The target is a DUF4165 domain-containing protein from Enterobacteriaceae. Its site is built mostly from beta strands, which offer a binder both backbone groups for hydrogen bonding and hydrophobic side chains to lean against.

Target sequence: MTLNLISGLDRYERVTVTRDSDKKVMYSSVSTKTSVADRIVAADGTEYYGKDMVLPALGEGTFTVVNETLDIRQTVVSTSTYHFIVD

The binder is a nanobody, which starts as: QVQLQESGGGLVQAGGSLRLSCAASGSISSNNNMGWYRQAPGKQRELLASILYNGIRIYADSVKDRFTISRDNAKNTVYLQINSLKPEDTAVYYCNSNRIDSGGTLTQYWGQGTQVTVSS

Predicted starting complex, target first:
Amino acid sequence: MTLNLISGLDRYERVTVTRDSDKKVMYSSVSTKTSVADRIVAADGTEYYGKDMVLPALGEGTFTVVNETLDIRQTVVSTSTYHFIVD
Amino acid sequence: QVQLQESGGGLVQAGGSLRLSCAASGSISSNNNMGWYRQAPGKQRELLASILYNGIRIYADSVKDRFTISRDNAKNTVYLQINSLKPEDTAVYYCNSNRIDSGGTLTQYWGQGTQVTVSS
């Protein structure tokens, strides 16, 4: 499964995936820095910068996904938390 | 090309519920992800829930216990059940369809939005 992460120019994405049942960390990684080569153009012409990050197979269950956007000094500038349900 | 039409919004008292519908017209490939976003005045549009082409459901932390996304493939329609509504849920709610092709191009379609207003 691929996460399509949208953050902005000159950013890193740090993603941690934790299985809710036992708190096992299933994935933890930091993307490379976004650059002009990472531009994504939406069908309406809107421009975004982002990275794709490939997750391992998670199996059935529920998962907490924390996405931290980092600046060039690797300071967290925003955090988003999502819950995945895989059945 | 895809057109999305939201419905089901309106005025509701705090603690109430609404069911939002998003009917897709045109050809939606089985590889499309469907999602619900909202935007309140002066705020950025935020993802609330998504149902991926492979059936994985995603919820923002702020709504995970109150909102439920579902899909009826026979009707080409996606639903968002929104329960235990609070005044801070007041916003325009948008349906989205997206796909990233093999060349890395994101194809997105947005509906026109449906207003949800929660009174105290």
């Amino acid at each position: 499964m691929t996460l399509n992460l949208i953050s902005g120019l000159d950013r890193y994405e740090r993603v941690t995936v934790t299985r809710d049942s036992d708190k096992k960390v299933m994935y933890s990684s930091v993307s490379t820095k976004t650059s002009v080569a990472d531009r994504i153009v939406a069908a309406d012409g809107t421009e975004y910068y982002g990275k794709d990050m490939v997750l391992p197979a998670l199996g059935e269950g529920t998962f907490t996904v924390v996405n931290e956007t980092l600046d060039i000094r690797q300071t967290v500038v925003s955090t988003s938390t999502y819950h995945f349900i895989v059945d | 090309q895809v057109q999305l039409q939201e419905s089901g919004g309106g005025l509701v008292q705090a603690g109430g519920s609404l069911r939002l519908s998003c009917a897709a017209s045109g050809s939606i490939s089985s590889n499309n992800n469907m999602g619900w976003y909202r935007q309140a005045p002066g705020k950025q549009r935020e993802l609330l829930a998504s149902i991926l082409y492979n059936g994985i459901r995603i919820y923002a932390d702020s709504v995970k216990d109150r909102f439920t996304i579902s899909r009826d493939n026979a009707k080409n329609t996606v639903y968002l059940q929104i329960n235990s509504l609070k005044p801070e849920d007041t916003a325009v709610y948008y349906c989205n369809s997206n796909r990233i092709d093999s060349g890395g191009t994101l194809t997105q379609y947005w509906g026109q939005g449906t207003q949800v207003t929660v009174s105290s």

Every structure here, and every gain, loss or lack of effect, is a computational estimate rather than a measurement. Residues are numbered sequentially along each chain, not by an antibody scheme.

At the outset, CDR2 and the adjoining framework run alongside a target strand, with binder R57, Y59 and D61 pairing through their backbones with target I85, H83 and T81. In CDR3, I100 rests against target N4, and L106 against target I40.

The first design makes the replacement G104R in CDR3, where the glycine has no persistent contact with the target. Computed binding goes up, and this becomes the parent sequence. The arginine only grazes target D52, but neighboring T105 now hydrogen bonds to D52 and meets target N4, which I100 leaves. A positive charge near the aspartate may help, as may the rearranged loop.

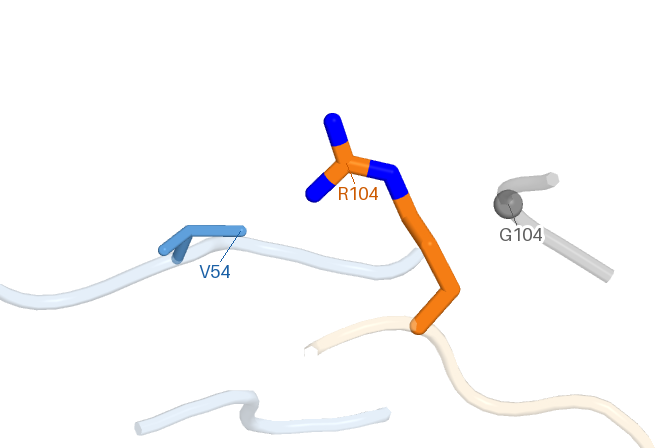
G104R near target V54, with the old binder laid onto the new pose; the old residue is gray, the new one orange and the target blue. Throughout, dashed lines are the polar contacts of just the one model drawn; the text follows the consensus of the predictions, so the two can differ.

Next, T105I replaces that threonine, with its hydrogen bonds to target D52 and its contact with N4. The design is superior by the score, so the parent sequence now carries G104R and T105I. The isoleucine merely brushes target V41, but the pose shifts: binder R104 reaches the backbone of target D38 and R39, and I100 returns to N4, while binder L52, Q108 and W110 give up contacts. The benefit is probably indirect, through better seating of the arginine.

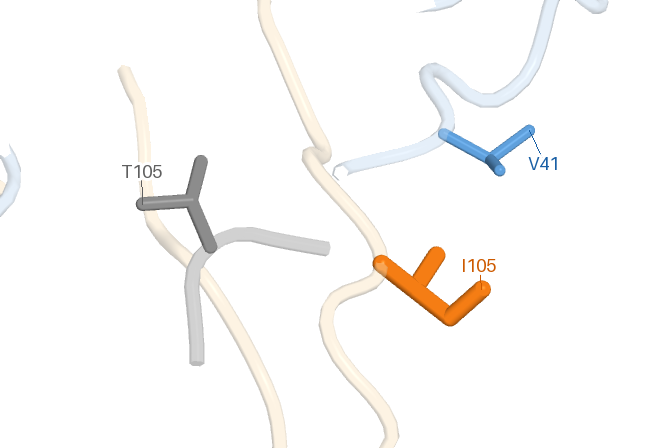
T105I beside target V41, with the old binder laid onto the new pose.

In CDR2, I56R puts a charge where isoleucine nestles against target M1, F84 and V86. It is predicted to impair binding severely. The nanobody adopts a different pose, with the arginine against target G59, V86 and D87. The original hydrophobic patch is presumably a poor home for a guanidinium group.

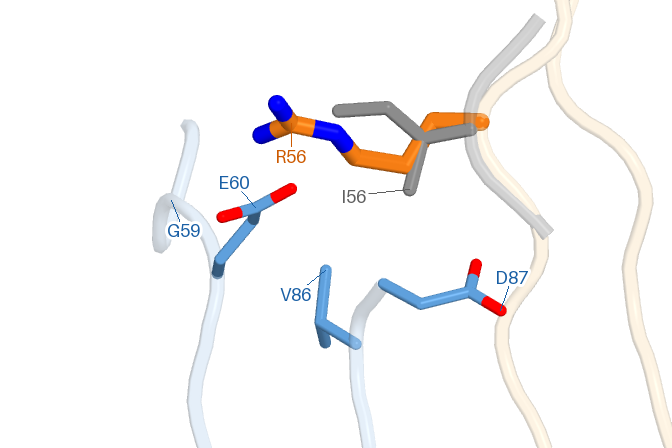
I56R with target G59, E60, V86 and D87, the old binder superposed on the new pose.

R57N shortens a residue that pairs with the backbone of target I85, lies against that residue and forms a salt bridge with D87. Computed binding goes down sharply, and no reliable pose emerges. Asparagine has neither the charge nor the reach of arginine, which is a plausible cause.

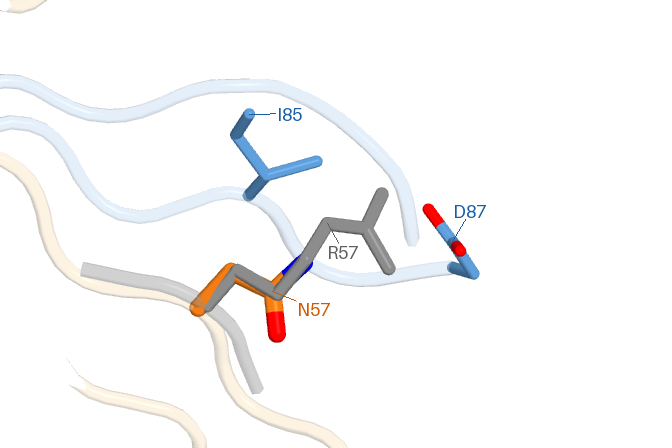
R57N laid onto the earlier pose, with target I85 and D87.

L52G strips the side chain from a CDR2 leucine that only skims target M1. The design is far inferior by the score. The glycine makes no lasting contact, and as the pose shifts, binder I56 loses target F84, I100 loses N4 and R104 loses D38. The leucine's own contact hardly explains so much; it may instead support the shape of the binding loops.

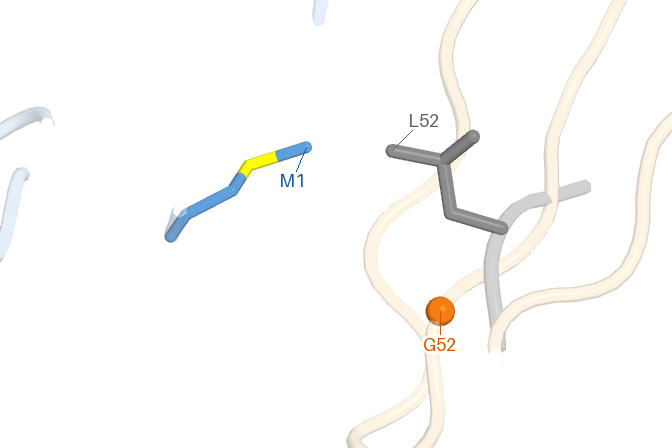
L52G near target M1.

I56F offers an aromatic ring to the isoleucine's partners, target M1, F84 and V86. This is computed to be highly unfavorable, and the complex cannot be modelled with confidence. Taken with I56R, it suggests that the patch selects for size and shape as well as hydrophobicity.

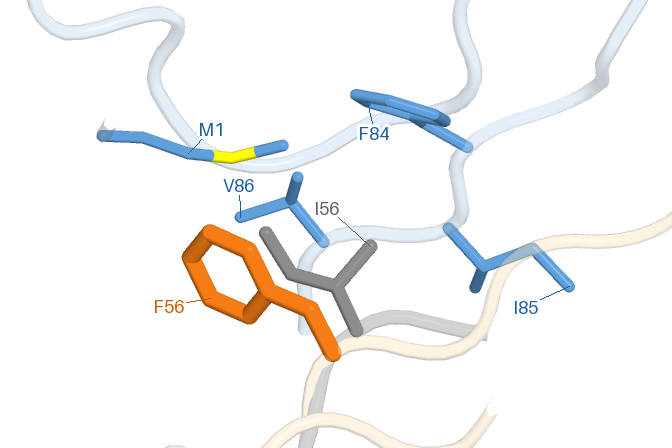
I56F among target M1, F84, I85 and V86.

Back in CDR3, L106D changes a leucine that lies against target A42 and Y48 and makes backbone hydrogen bonds with V41 and A43. The replacement is predicted to be deleterious. The aspartate holds no steady contact, and although binder I105 picks up target N4, contacts made by I56, I100 and R104 are lost. A carboxylate likely prefers solvent to this largely nonpolar surface.

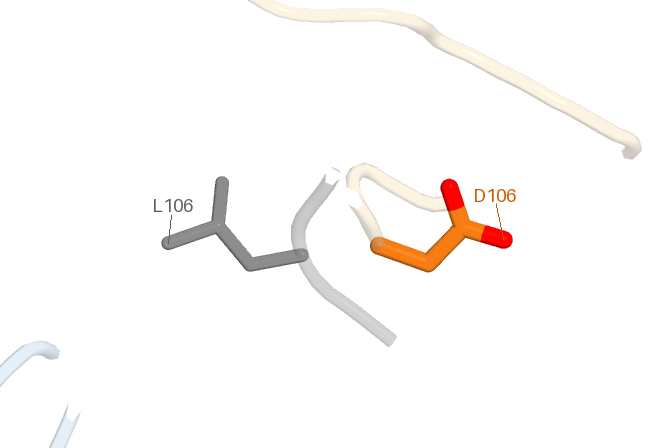
L106D, with the old binder laid onto the new pose and no target residue near enough to draw.

I100S substitutes a small polar residue for the isoleucine resting on target N4 and I40. Computed binding goes down. Serine scarcely reaches N4, binder I56 leaves target M1, and R104 loses its bonds to target D38 and R39. The bulk of the isoleucine may both cover the target and brace CDR3.

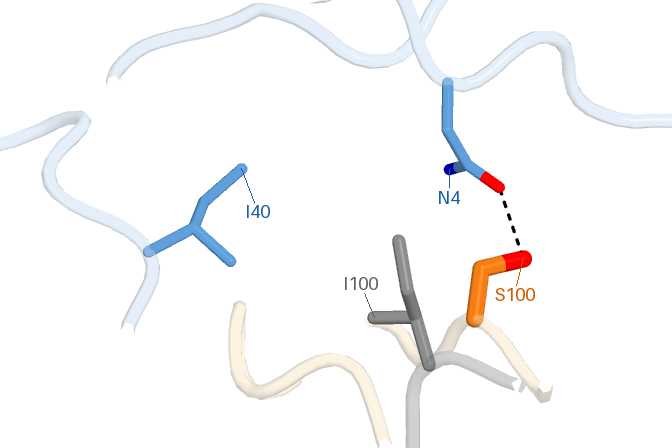
I100S with target N4 and I40.

R104G restores the starting glycine. In the parent sequence, the arginine hydrogen bonds to the backbone of target D38, R39 and G50, lies on I40, pairs main chain to main chain with V41 and forms a salt bridge with D52. The reversion is predicted to be strongly deleterious. Glycine keeps only a faint touch on I40, and binder L106 loses its backbone bonds to target V41 and A43. The arginine thus appears to anchor this stretch of the loop.

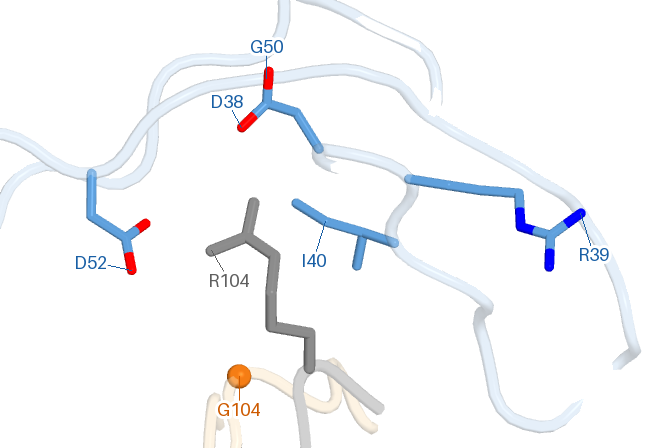
R104G with target D38, R39, I40, G50 and D52.

R104W exchanges the same arginine, with its hydrogen bonds and salt bridge, for a large aromatic. Computed binding falls steeply. Tryptophan just grazes target D52, and binder L106 trades target V41, A42 and A43 for I40, while binder Q108 takes up A43. Bulk seems no substitute for a positive group that donates hydrogen bonds in several directions.

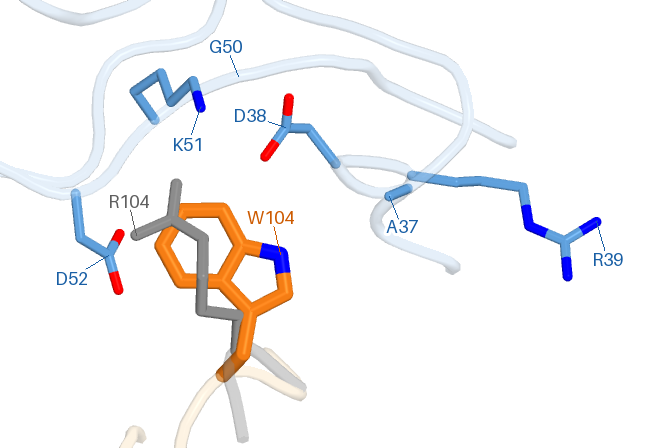
R104W near target D38, R39, G50 and D52, with the old binder laid onto the new pose.

L106Y enlarges the leucine that sits on target A42 and Y48. The design is inferior by the score. Tyrosine keeps those contacts and the backbone bond to V41, and even adds I40, but the bond to A43 is gone. Accommodating the ring may pull the main chain out of line.

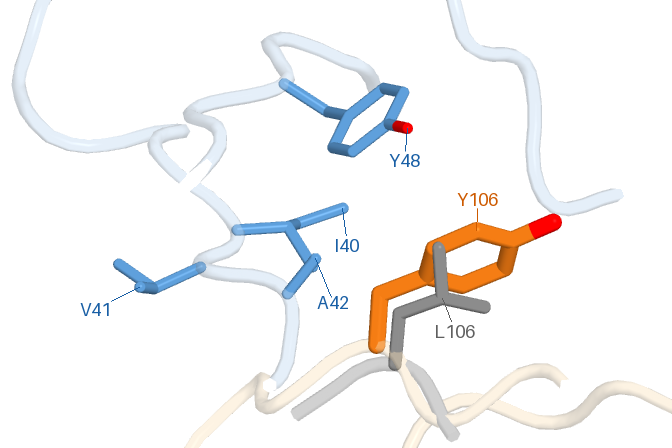
L106Y with target I40, V41, A42 and Y48.

R57S places a short hydroxyl side chain where arginine engages target I85 and D87. It is computed to be very unfavorable. As with asparagine, there is no trustworthy pose to inspect, so loss of the salt bridge and of the packing is only a likely explanation.

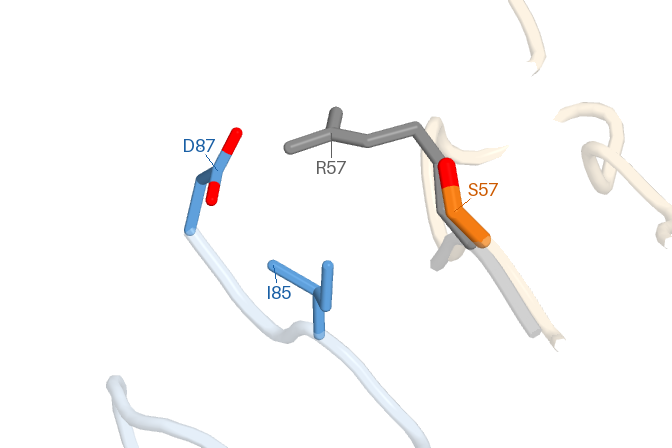
R57S laid onto the earlier pose, beside target I85 and D87.

R57Y presents a ring to those same partners, target I85 and D87. This is predicted to impair binding greatly. Tyrosine preserves the backbone pairing and packing with I85, but not the salt bridge. CDR3 also rearranges: G103 and I105 replace I100 at target N4, and R104 lets go of D38 and R39. The missing positive charge is common to all the replacements of R57, which points to the interaction with D87.

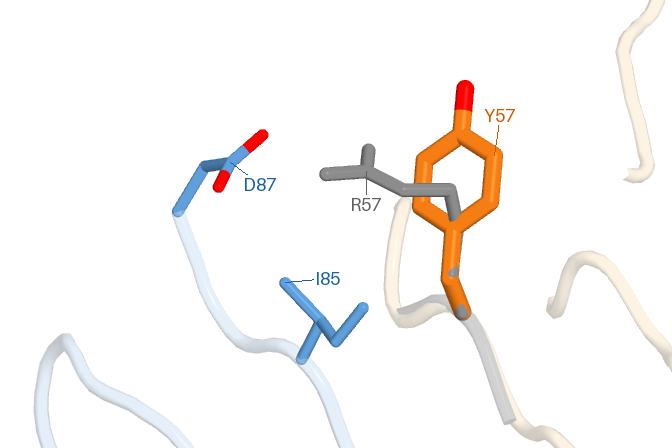
R57Y with target I85 and D87.

I105V trims a carbon from the isoleucine that lightly touches target V41. The change is predicted to be neutral, and the parent sequence keeps isoleucine. Valine makes the same glancing contact, so either nonpolar, beta-branched residue seems to serve.

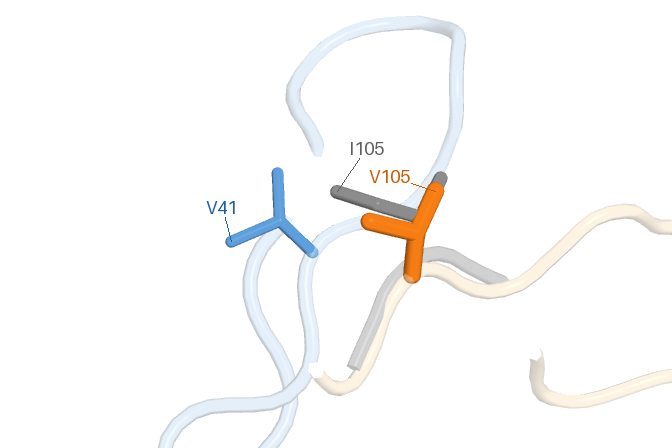
I105V beside target V41.

L106I moves the branch point of the leucine that contacts target V41, A42, A43 and Y48. It is computed to be unfavorable. The isoleucine has no stable hold on the target, and binder R104 loses its bonds to D38 and R39. Branching next to the main chain may hinder the backbone pairing that leucine allows.

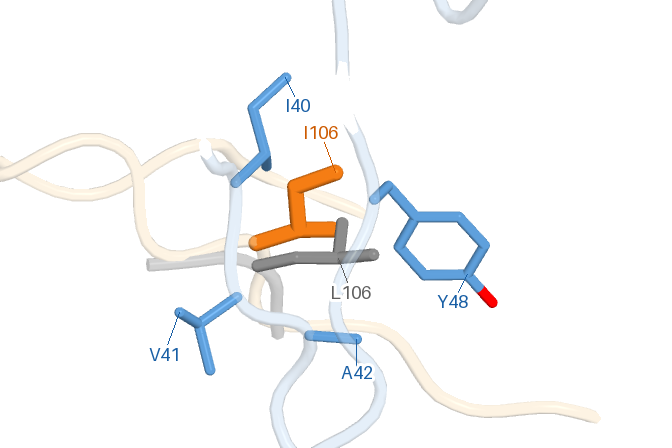
L106I with target I40, V41, A42 and Y48.

Y59N removes the ring of a CDR2 tyrosine that leans on target I85 and pairs with the backbone of H83. The design is markedly inferior by the score. The backbone bond survives, but the I85 contact does not, and in the shifted pose binder R104 loses target D38, R39 and I40. Strand pairing apparently needs side-chain packing to hold the nanobody's orientation.

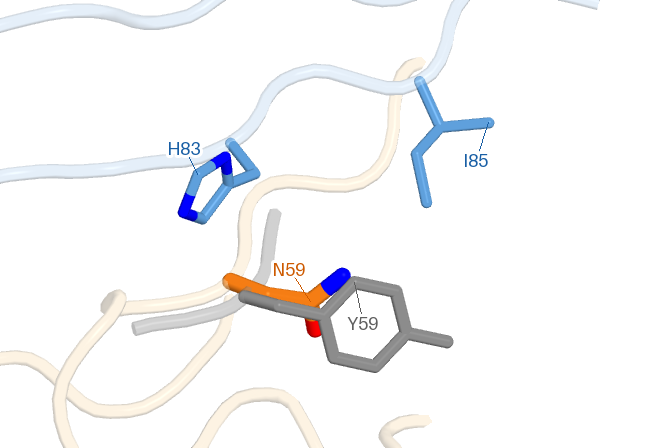
Y59N with target H83 and I85.

The best design overall carries G104R and T105I. It is far superior to the start by the score, and its interface is predicted with confidence.

Its sequence is: QVQLQESGGGLVQAGGSLRLSCAASGSISSNNNMGWYRQAPGKQRELLASILYNGIRIYADSVKDRFTISRDNAKNTVYLQINSLKPEDTAVYYCNSNRIDSGRILTQYWGQGTQVTVSS

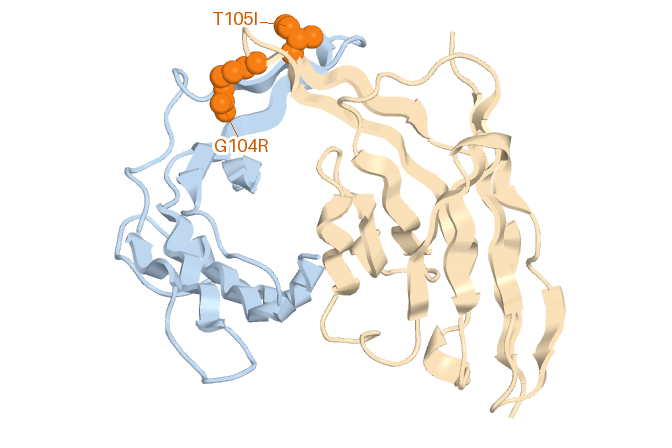
The whole final complex, with the target pale blue, the binder pale orange and the side chains that differ from the start as orange spheres.

The predictions favor a binder that holds this target in two places. Along the target strand from T81 to D87, they favor backbone pairing through binder positions 57, 59 and 61, supported by a compact aliphatic residue at 56, arginine at 57 facing target D87, and tyrosine at 59 over target I85. Leucine is worth keeping at 52 despite its slight contact. Binder L47, I58, A60 and K64 also line this strand, though they, like D61, are untested.

In CDR3, the predictions favor arginine at 104 to engage target D52 and the nearby backbone, hydrophobic bulk at 100, isoleucine or valine at 105, and leucine at 106 against target A42 and Y48. They argue against giving up either arginine, putting a charge or a ring at 56 or 106, beta branching at 106, and shrinking the side chains at 52, 59 or 100.